# Fitting a minibinder to a PE domain-containing protein

The surface this binder covers is a largely helical, hydrophobic stretch of a PE domain-containing protein from Micromonosporaceae. Leucines and aromatic rings make up much of it, alongside a few charged side chains. The 89-residue minibinder meets it mainly through its third and fourth helices.

Target sequence: MPENRGEVRVVLDALENEALKWVELADLMADLRGTAGGLGLNPMSFFCGDPLTASRLSSAYDDIFTLVQTLLKDAEAEFDQIAGALRIARDEYDGSDRTTASAFVRIYGE

Starting binder: SSEELRSALIRLRAALQSGELSNEEIADELEELLSEFIESSENEEAKEFAKILREFVKEYSGNISKARLSAVIEALMRLVELEMAEENQ

Every structure and binding outcome here is computed, not measured. Each candidate makes replacements in the running best, initially the starting binder, and is compared with it.

## Leu79Gln/Leu82Met

What happens when two helix 4 leucines become glutamine and methionine?

Prediction: Binding is expected to weaken. Gln79 still meets target Ile64, while Met82 exchanges target Phe46 and Ile64 for Ala60 and Tyr61. A polar amide may suit the greasy Ile64 poorly, though either replacement could be responsible. Neither is kept.

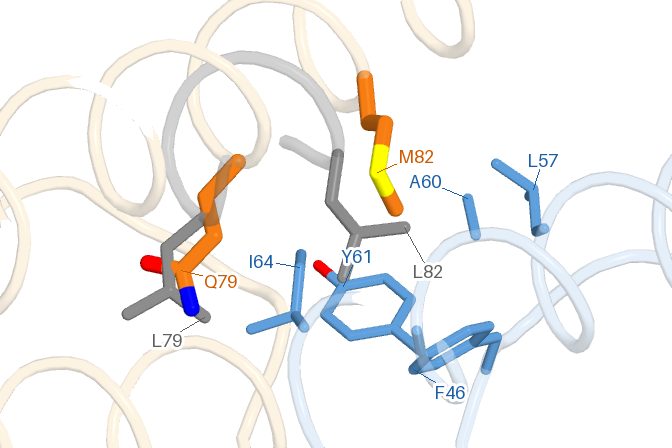
Leu79Gln/Leu82Met near target Leu57, Tyr61 and Ile64, with old side chains gray, new ones orange and target residues blue. Only one of the repeated predictions is pictured each time, with dashes for its possible hydrogen bonds; the discussion ignores those that don't recur across predictions.

## Ile52Leu/Glu55Met

How does helix 3 fare with leucine at 52 and methionine at 55?

Prediction: Predicted affinity falls, and both are dropped. Leu52 keeps target Leu32, Thr35 and Ala36 but loses Leu72; Met55 touches target Leu32, as glutamate did. Side-chain shape may matter more here than added hydrophobicity.

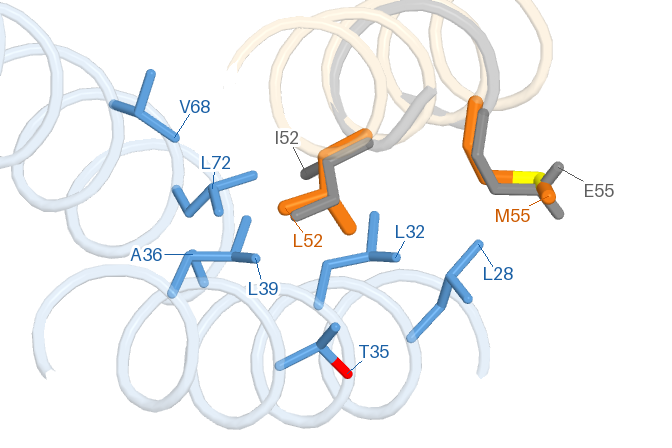
Ile52Leu/Glu55Met beside target Leu32, Thr35, Ala36 and Leu72.

## Glu45Phe/Ala75His

What do rings at 45 in helix 3 and 75 in helix 4 do?

Prediction: This is a poorer predicted binder and is set aside. Phe45 adds target Leu39, Pro43 and Phe46 to the existing Tyr61 contact, and His75 stays against target Leu67. However, binder Ile52 loses target Leu32 and binder Leu82 loses target Leu57, so the bulk may disturb packing elsewhere.

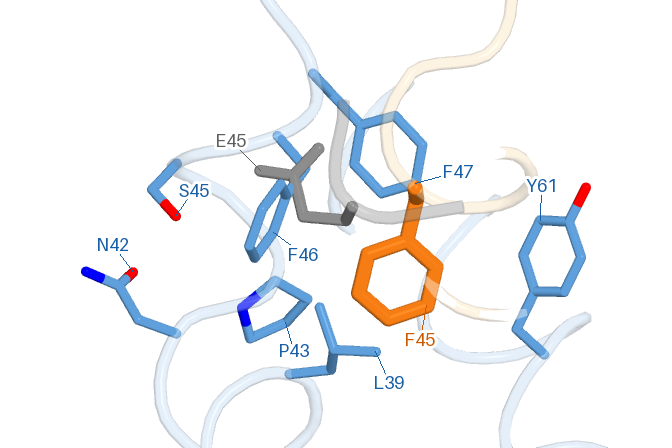
Glu45Phe among target Leu39, Pro43, Phe46 and Tyr61.

## Glu45Ser/Arg68Ala

What if two charged binder residues become small and neutral?

Prediction: Predicted affinity is about the same, so the starting binder stays. Ser45 still touches target Tyr61. Ala68 only grazes target Leu71, giving up arginine's salt bridge to target Glu78 and hydrogen bond to the target Asp74 backbone. Those polar links appear dispensable in this pairing.

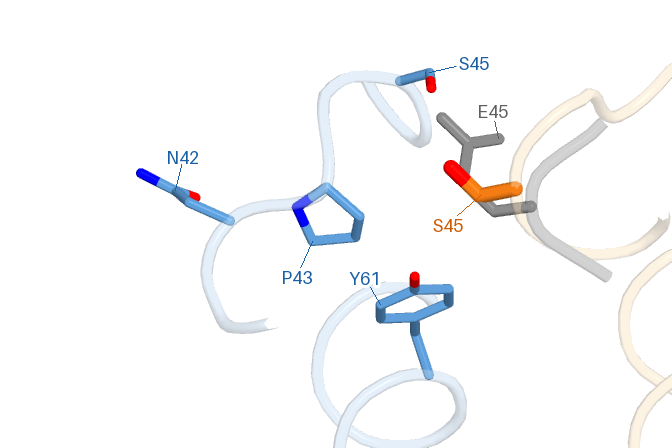
Glu45Ser near target Asn42, Pro43 and Tyr61.

## Phe49Tyr/Asn63Arg

How does a hydroxyl on helix 3 combine with an arginine in the following loop?

Prediction: The pair is predicted to strengthen binding, and both carry forward. Tyr49 retains phenylalanine's contacts with target Leu39, Tyr61, Ile64, Phe65 and Val68. Arg63 keeps target Trp22 and adds a salt bridge to target Glu18, despite the like charge of target Lys21 nearby. The bridge may help, but neither replacement is tested alone.

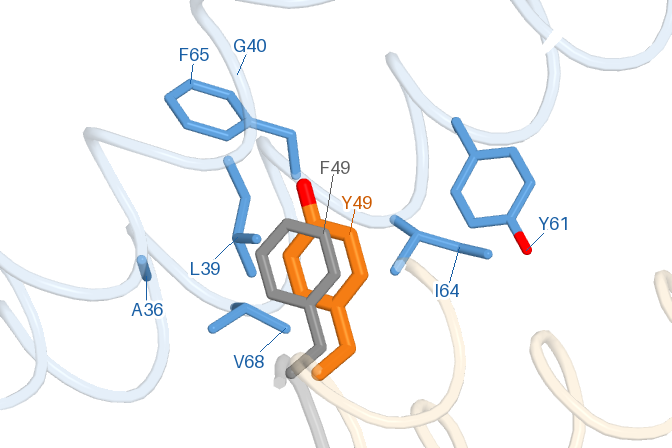
Phe49Tyr amid target Leu39, Tyr61, Ile64, Phe65 and Val68.

## Arg63Ala/Arg78Thr

What follows from replacing that loop arginine and another in helix 4?

Prediction: Modelled binding hardly changes, and the running best stands. Ala63 loses target Glu18 and Trp22, while Thr78 keeps target Ile64 but loses Leu67. New packing by binder Ile52 and Tyr60 may compensate, or these arginines may contribute little.

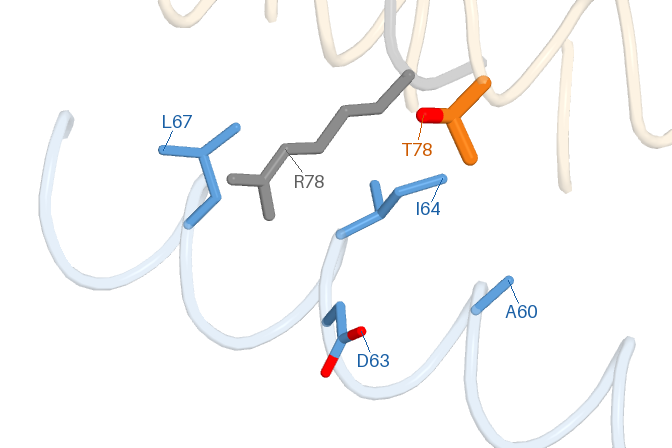
Arg78Thr beside target Asp63, Ile64 and Leu67.

## Ile52Tyr/Leu79Val

What if position 52 in helix 3 grows while 79 in helix 4 shrinks?

Prediction: Predicted affinity falls sharply, and the pair is discarded. Ile52 lay against target Leu32, Thr35 and Ala36, and binder Leu79 against target Ile64, but the candidate cannot be placed reliably. Crowding by tyrosine is plausible, though there are no dependable new contacts to confirm it.

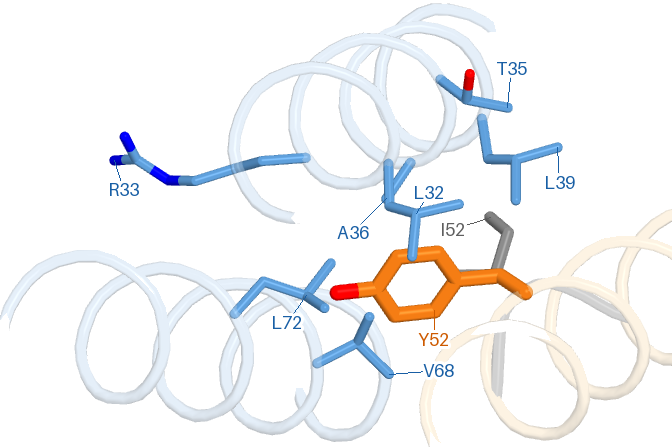
Ile52Tyr laid onto the earlier design's pose, near target Leu32, Thr35 and Ala36.

## Phe56Arg

How does the binder respond to arginine in place of this helix 3 phenylalanine?

Prediction: It is predicted to bind far worse, so phenylalanine stays. The ring sat among target Met29, Leu71, Leu72 and Ala75; with arginine, no trustworthy arrangement emerges. This lone replacement probably strips away important packing while asking a nonpolar patch to bury a charge.

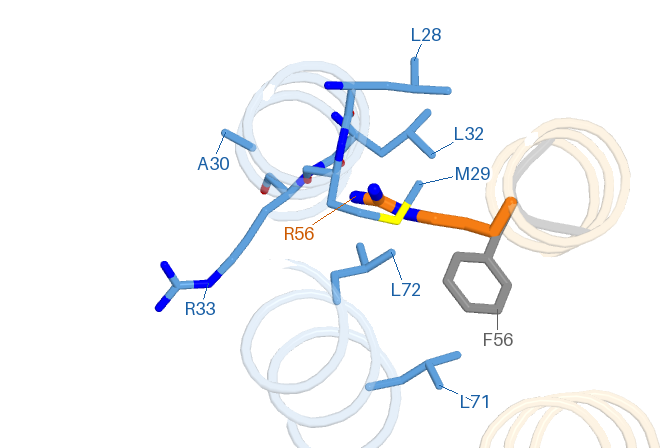
Phe56Arg overlaid on the earlier design's pose, with target Met29, Leu71 and Leu72.

## Glu48Arg/Glu74Ala

What comes of reversing a charge in helix 3 and removing one in helix 4?

Prediction: The predicted effect is strongly negative, and neither is retained. Binder Glu48 rested on target Leu39, and binder Glu74 only brushed target Leu67. The candidate's placement is uncertain, and those modest contacts do not explain so large a loss.

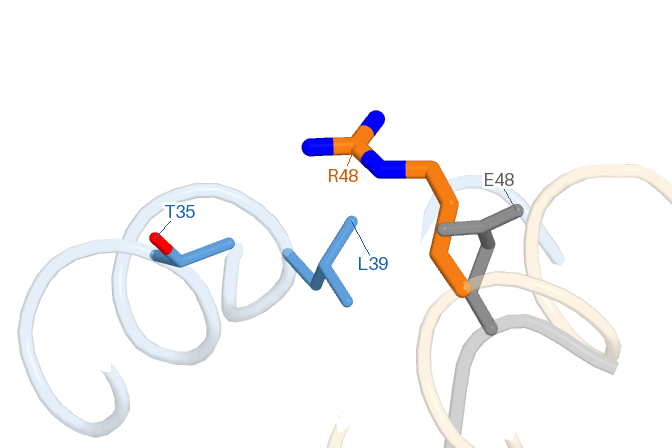
Glu48Arg near target Thr35 and Leu39.

## Ala75Val/Leu82Trp

How do larger hydrophobic side chains fare on helix 4?

Prediction: They are predicted to weaken binding and are dropped. Val75 meets target Leu67, as alanine did. Trp82 keeps target Tyr61 and Ile64 but loses Leu57, suggesting that the broad ring fits less well than leucine.

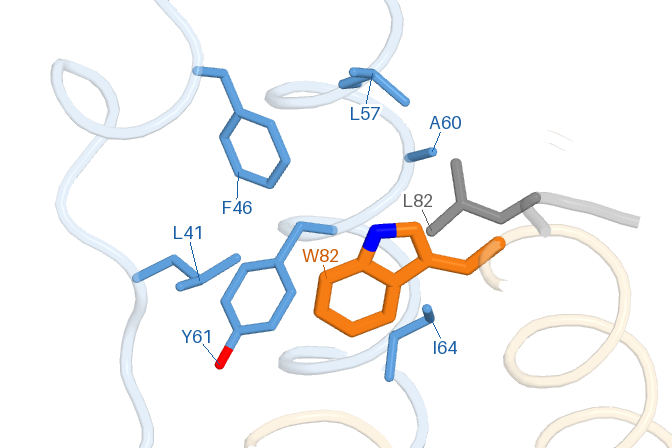
Leu82Trp with target Leu57, Tyr61 and Ile64.

## Glu45Ser

What does serine at binder position 45 do by itself?

Prediction: Predicted affinity holds roughly level, leaving the running best unchanged. The serine preserves glutamate's hydrogen bond to the target's own Ser45 but loses target Leu39 and Phe46. That packing seems to add little.

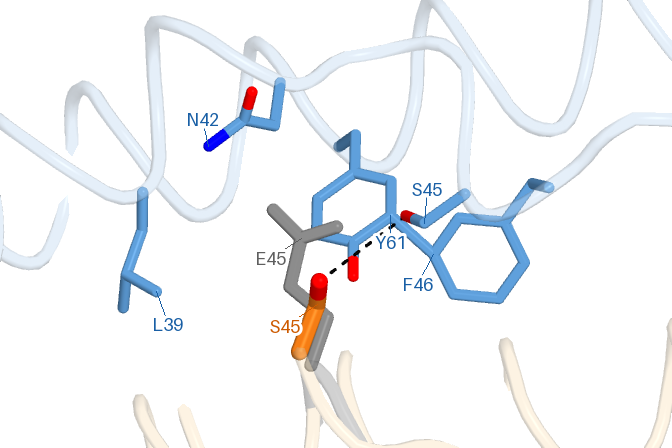
Binder Glu45Ser near target Leu39, Ser45 and Phe46.

## Ala46Leu

What if the neighbouring helix 3 alanine becomes leucine?

Prediction: Predicted affinity rises, and Leu46 joins the running best. Like alanine, it touches target Tyr61, probably covering the ring more fully. Elsewhere, binder Glu86 gains a hydrogen bond to that tyrosine, binder Tyr49 loses contact with it, and binder Ala71 reaches target Leu71.

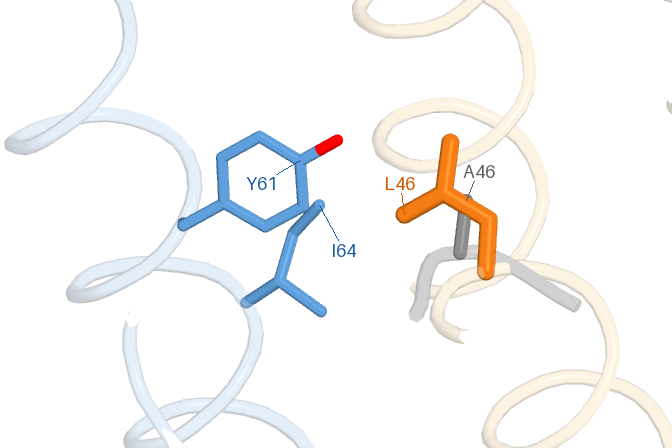
Ala46Leu beside target Tyr61 and Ile64.

## Leu53Met/Arg78Pro

What is the effect of methionine in helix 3 with proline in helix 4?

Prediction: The candidate is a much poorer predicted binder and is not kept. Met53 meets target Leu71 more fully than leucine did, but Pro78 retains only target Ile64, losing Leu67. Binder Arg68, Ala71 and Ala75 also lose contacts. Proline lacks the backbone hydrogen that helices rely on, so it may distort helix 4.

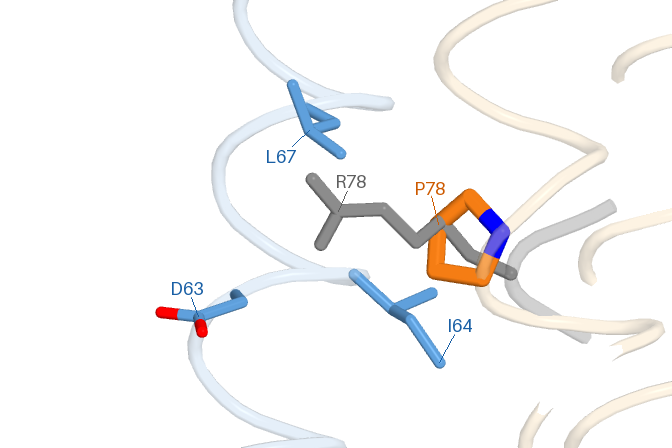
Arg78Pro near target Asp63, Ile64 and Leu67.

## Arg68His/Glu86Leu

What happens when charges near opposite ends of helix 4 give way to histidine and leucine?

Prediction: The predicted effect is positive, and both carry forward. His68 trades arginine's contact with target Asp74 for target Leu71, Ala75 and Phe79, and the salt bridge to target Glu78 becomes a hydrogen bond. Leu86 gives up the hydrogen bond to target Tyr61 and just skims target Leu57. Histidine's packing could explain the gain, but its share is not isolated.

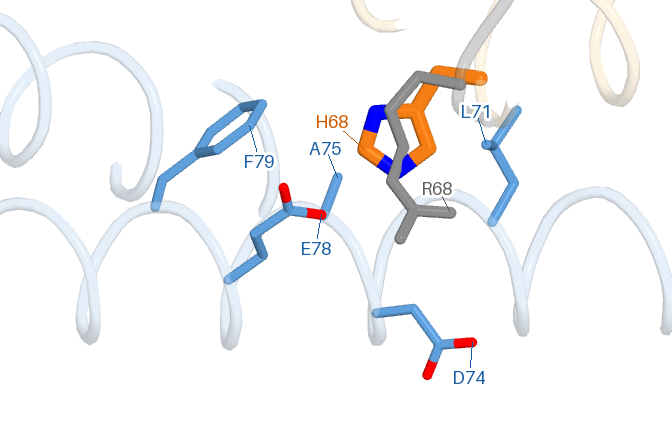
Arg68His among target Leu71, Ala75, Glu78 and Phe79.

## Glu59Arg/Leu82Lys

How do positive charges fare at 59 in helix 3 and 82 in helix 4?

Prediction: Binding is predicted to weaken greatly, so both are dropped. Arg59 keeps target Leu28. Lys82 loses target Leu57 and hydrogen-bonds to the target Ala60 backbone while staying against Tyr61 and Ile64. Holding a charge in those nonpolar surroundings may cost more than the bond returns.

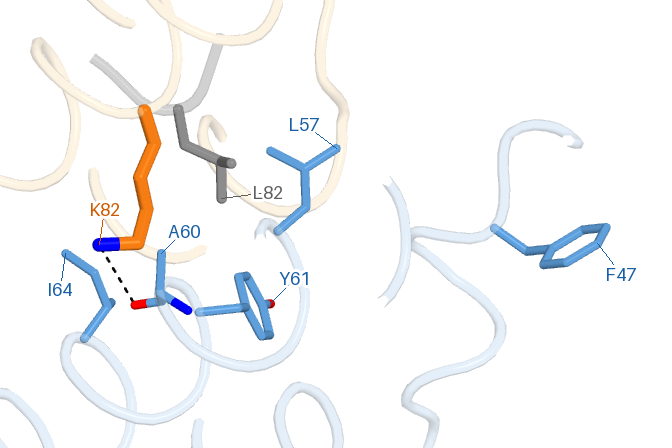
Leu82Lys with target Leu57, Ala60, Tyr61 and Ile64.

## Glu45Lys/Glu55Thr/Tyr60Leu/Leu79Ile

What results from three helix 3 replacements together with isoleucine in helix 4?

Prediction: The candidate is predicted to bind better, and all four are kept. Lys45 still touches target Tyr61 but hydrogen-bonds to the target Leu41 backbone instead. Thr55 adds target Leu28 to Leu32, Leu60 keeps target Phe79 but loses Trp22, and Ile79 stays on target Ile64. Binder Arg78 gains a salt bridge to target Asp63, while binder His68 and Ala75 lose some packing. No single replacement can take the credit.

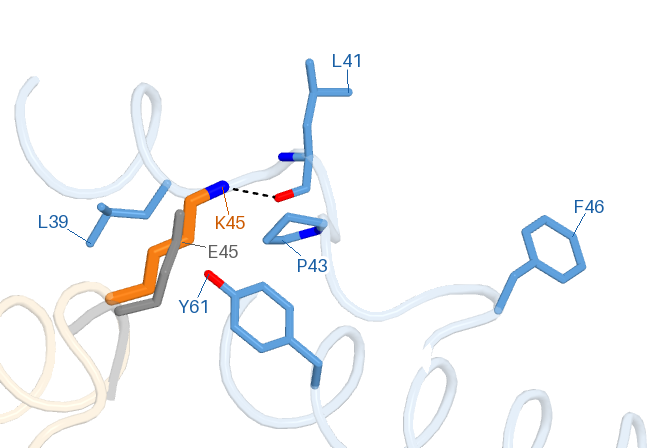
Glu45Lys near target Leu41, Pro43 and Tyr61.

## The resulting design

The overall best carries Glu45Lys/Ala46Leu/Phe49Tyr/Glu55Thr/Tyr60Leu/Asn63Arg/Arg68His/Leu79Ile/Glu86Leu. It is predicted to bind far better than the starting binder, with a confidently modelled interface.

Final binder: SSEELRSALIRLRAALQSGELSNEEIADELEELLSEFIESSENEKLKEYAKILRTFVKELSGRISKAHLSAVIEALMRIVELEMALENQ

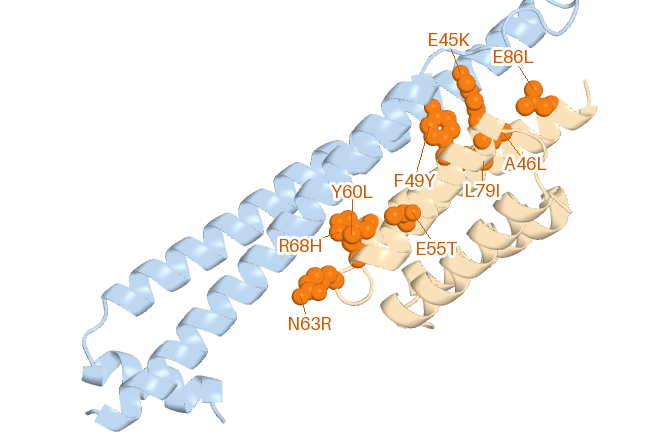
The whole final complex, with the target pale blue, the binder pale orange and side chains that differ from the start as orange spheres.

## What this target wants

The predictions favor a closely fitted hydrophobic core. On binder helix 3, that means an aromatic ring at 49, isoleucine at 52 against target Leu32, Thr35 and Ala36, and phenylalanine at 56 against target Met29, Leu71 and Leu72. Leucine at binder position 46, facing target Tyr61, is the only gain traced to a single replacement. On helix 4, they favor leucine or isoleucine at 79 and leucine at 82, both meeting target Ile64.

The rim appears more tolerant. Binder Lys45, Arg63, His68 and Arg78 make polar links in the best design, yet candidates with serine, alanine or threonine at these positions show little predicted change.

The predictions argue most directly against arginine at binder position 56. On evidence from paired replacements, they also disfavor polar or charged side chains at 79 and 82, bulky rings at 52 and 82, larger residues at 75, proline within helix 4, and the combination Glu48Arg/Glu74Ala.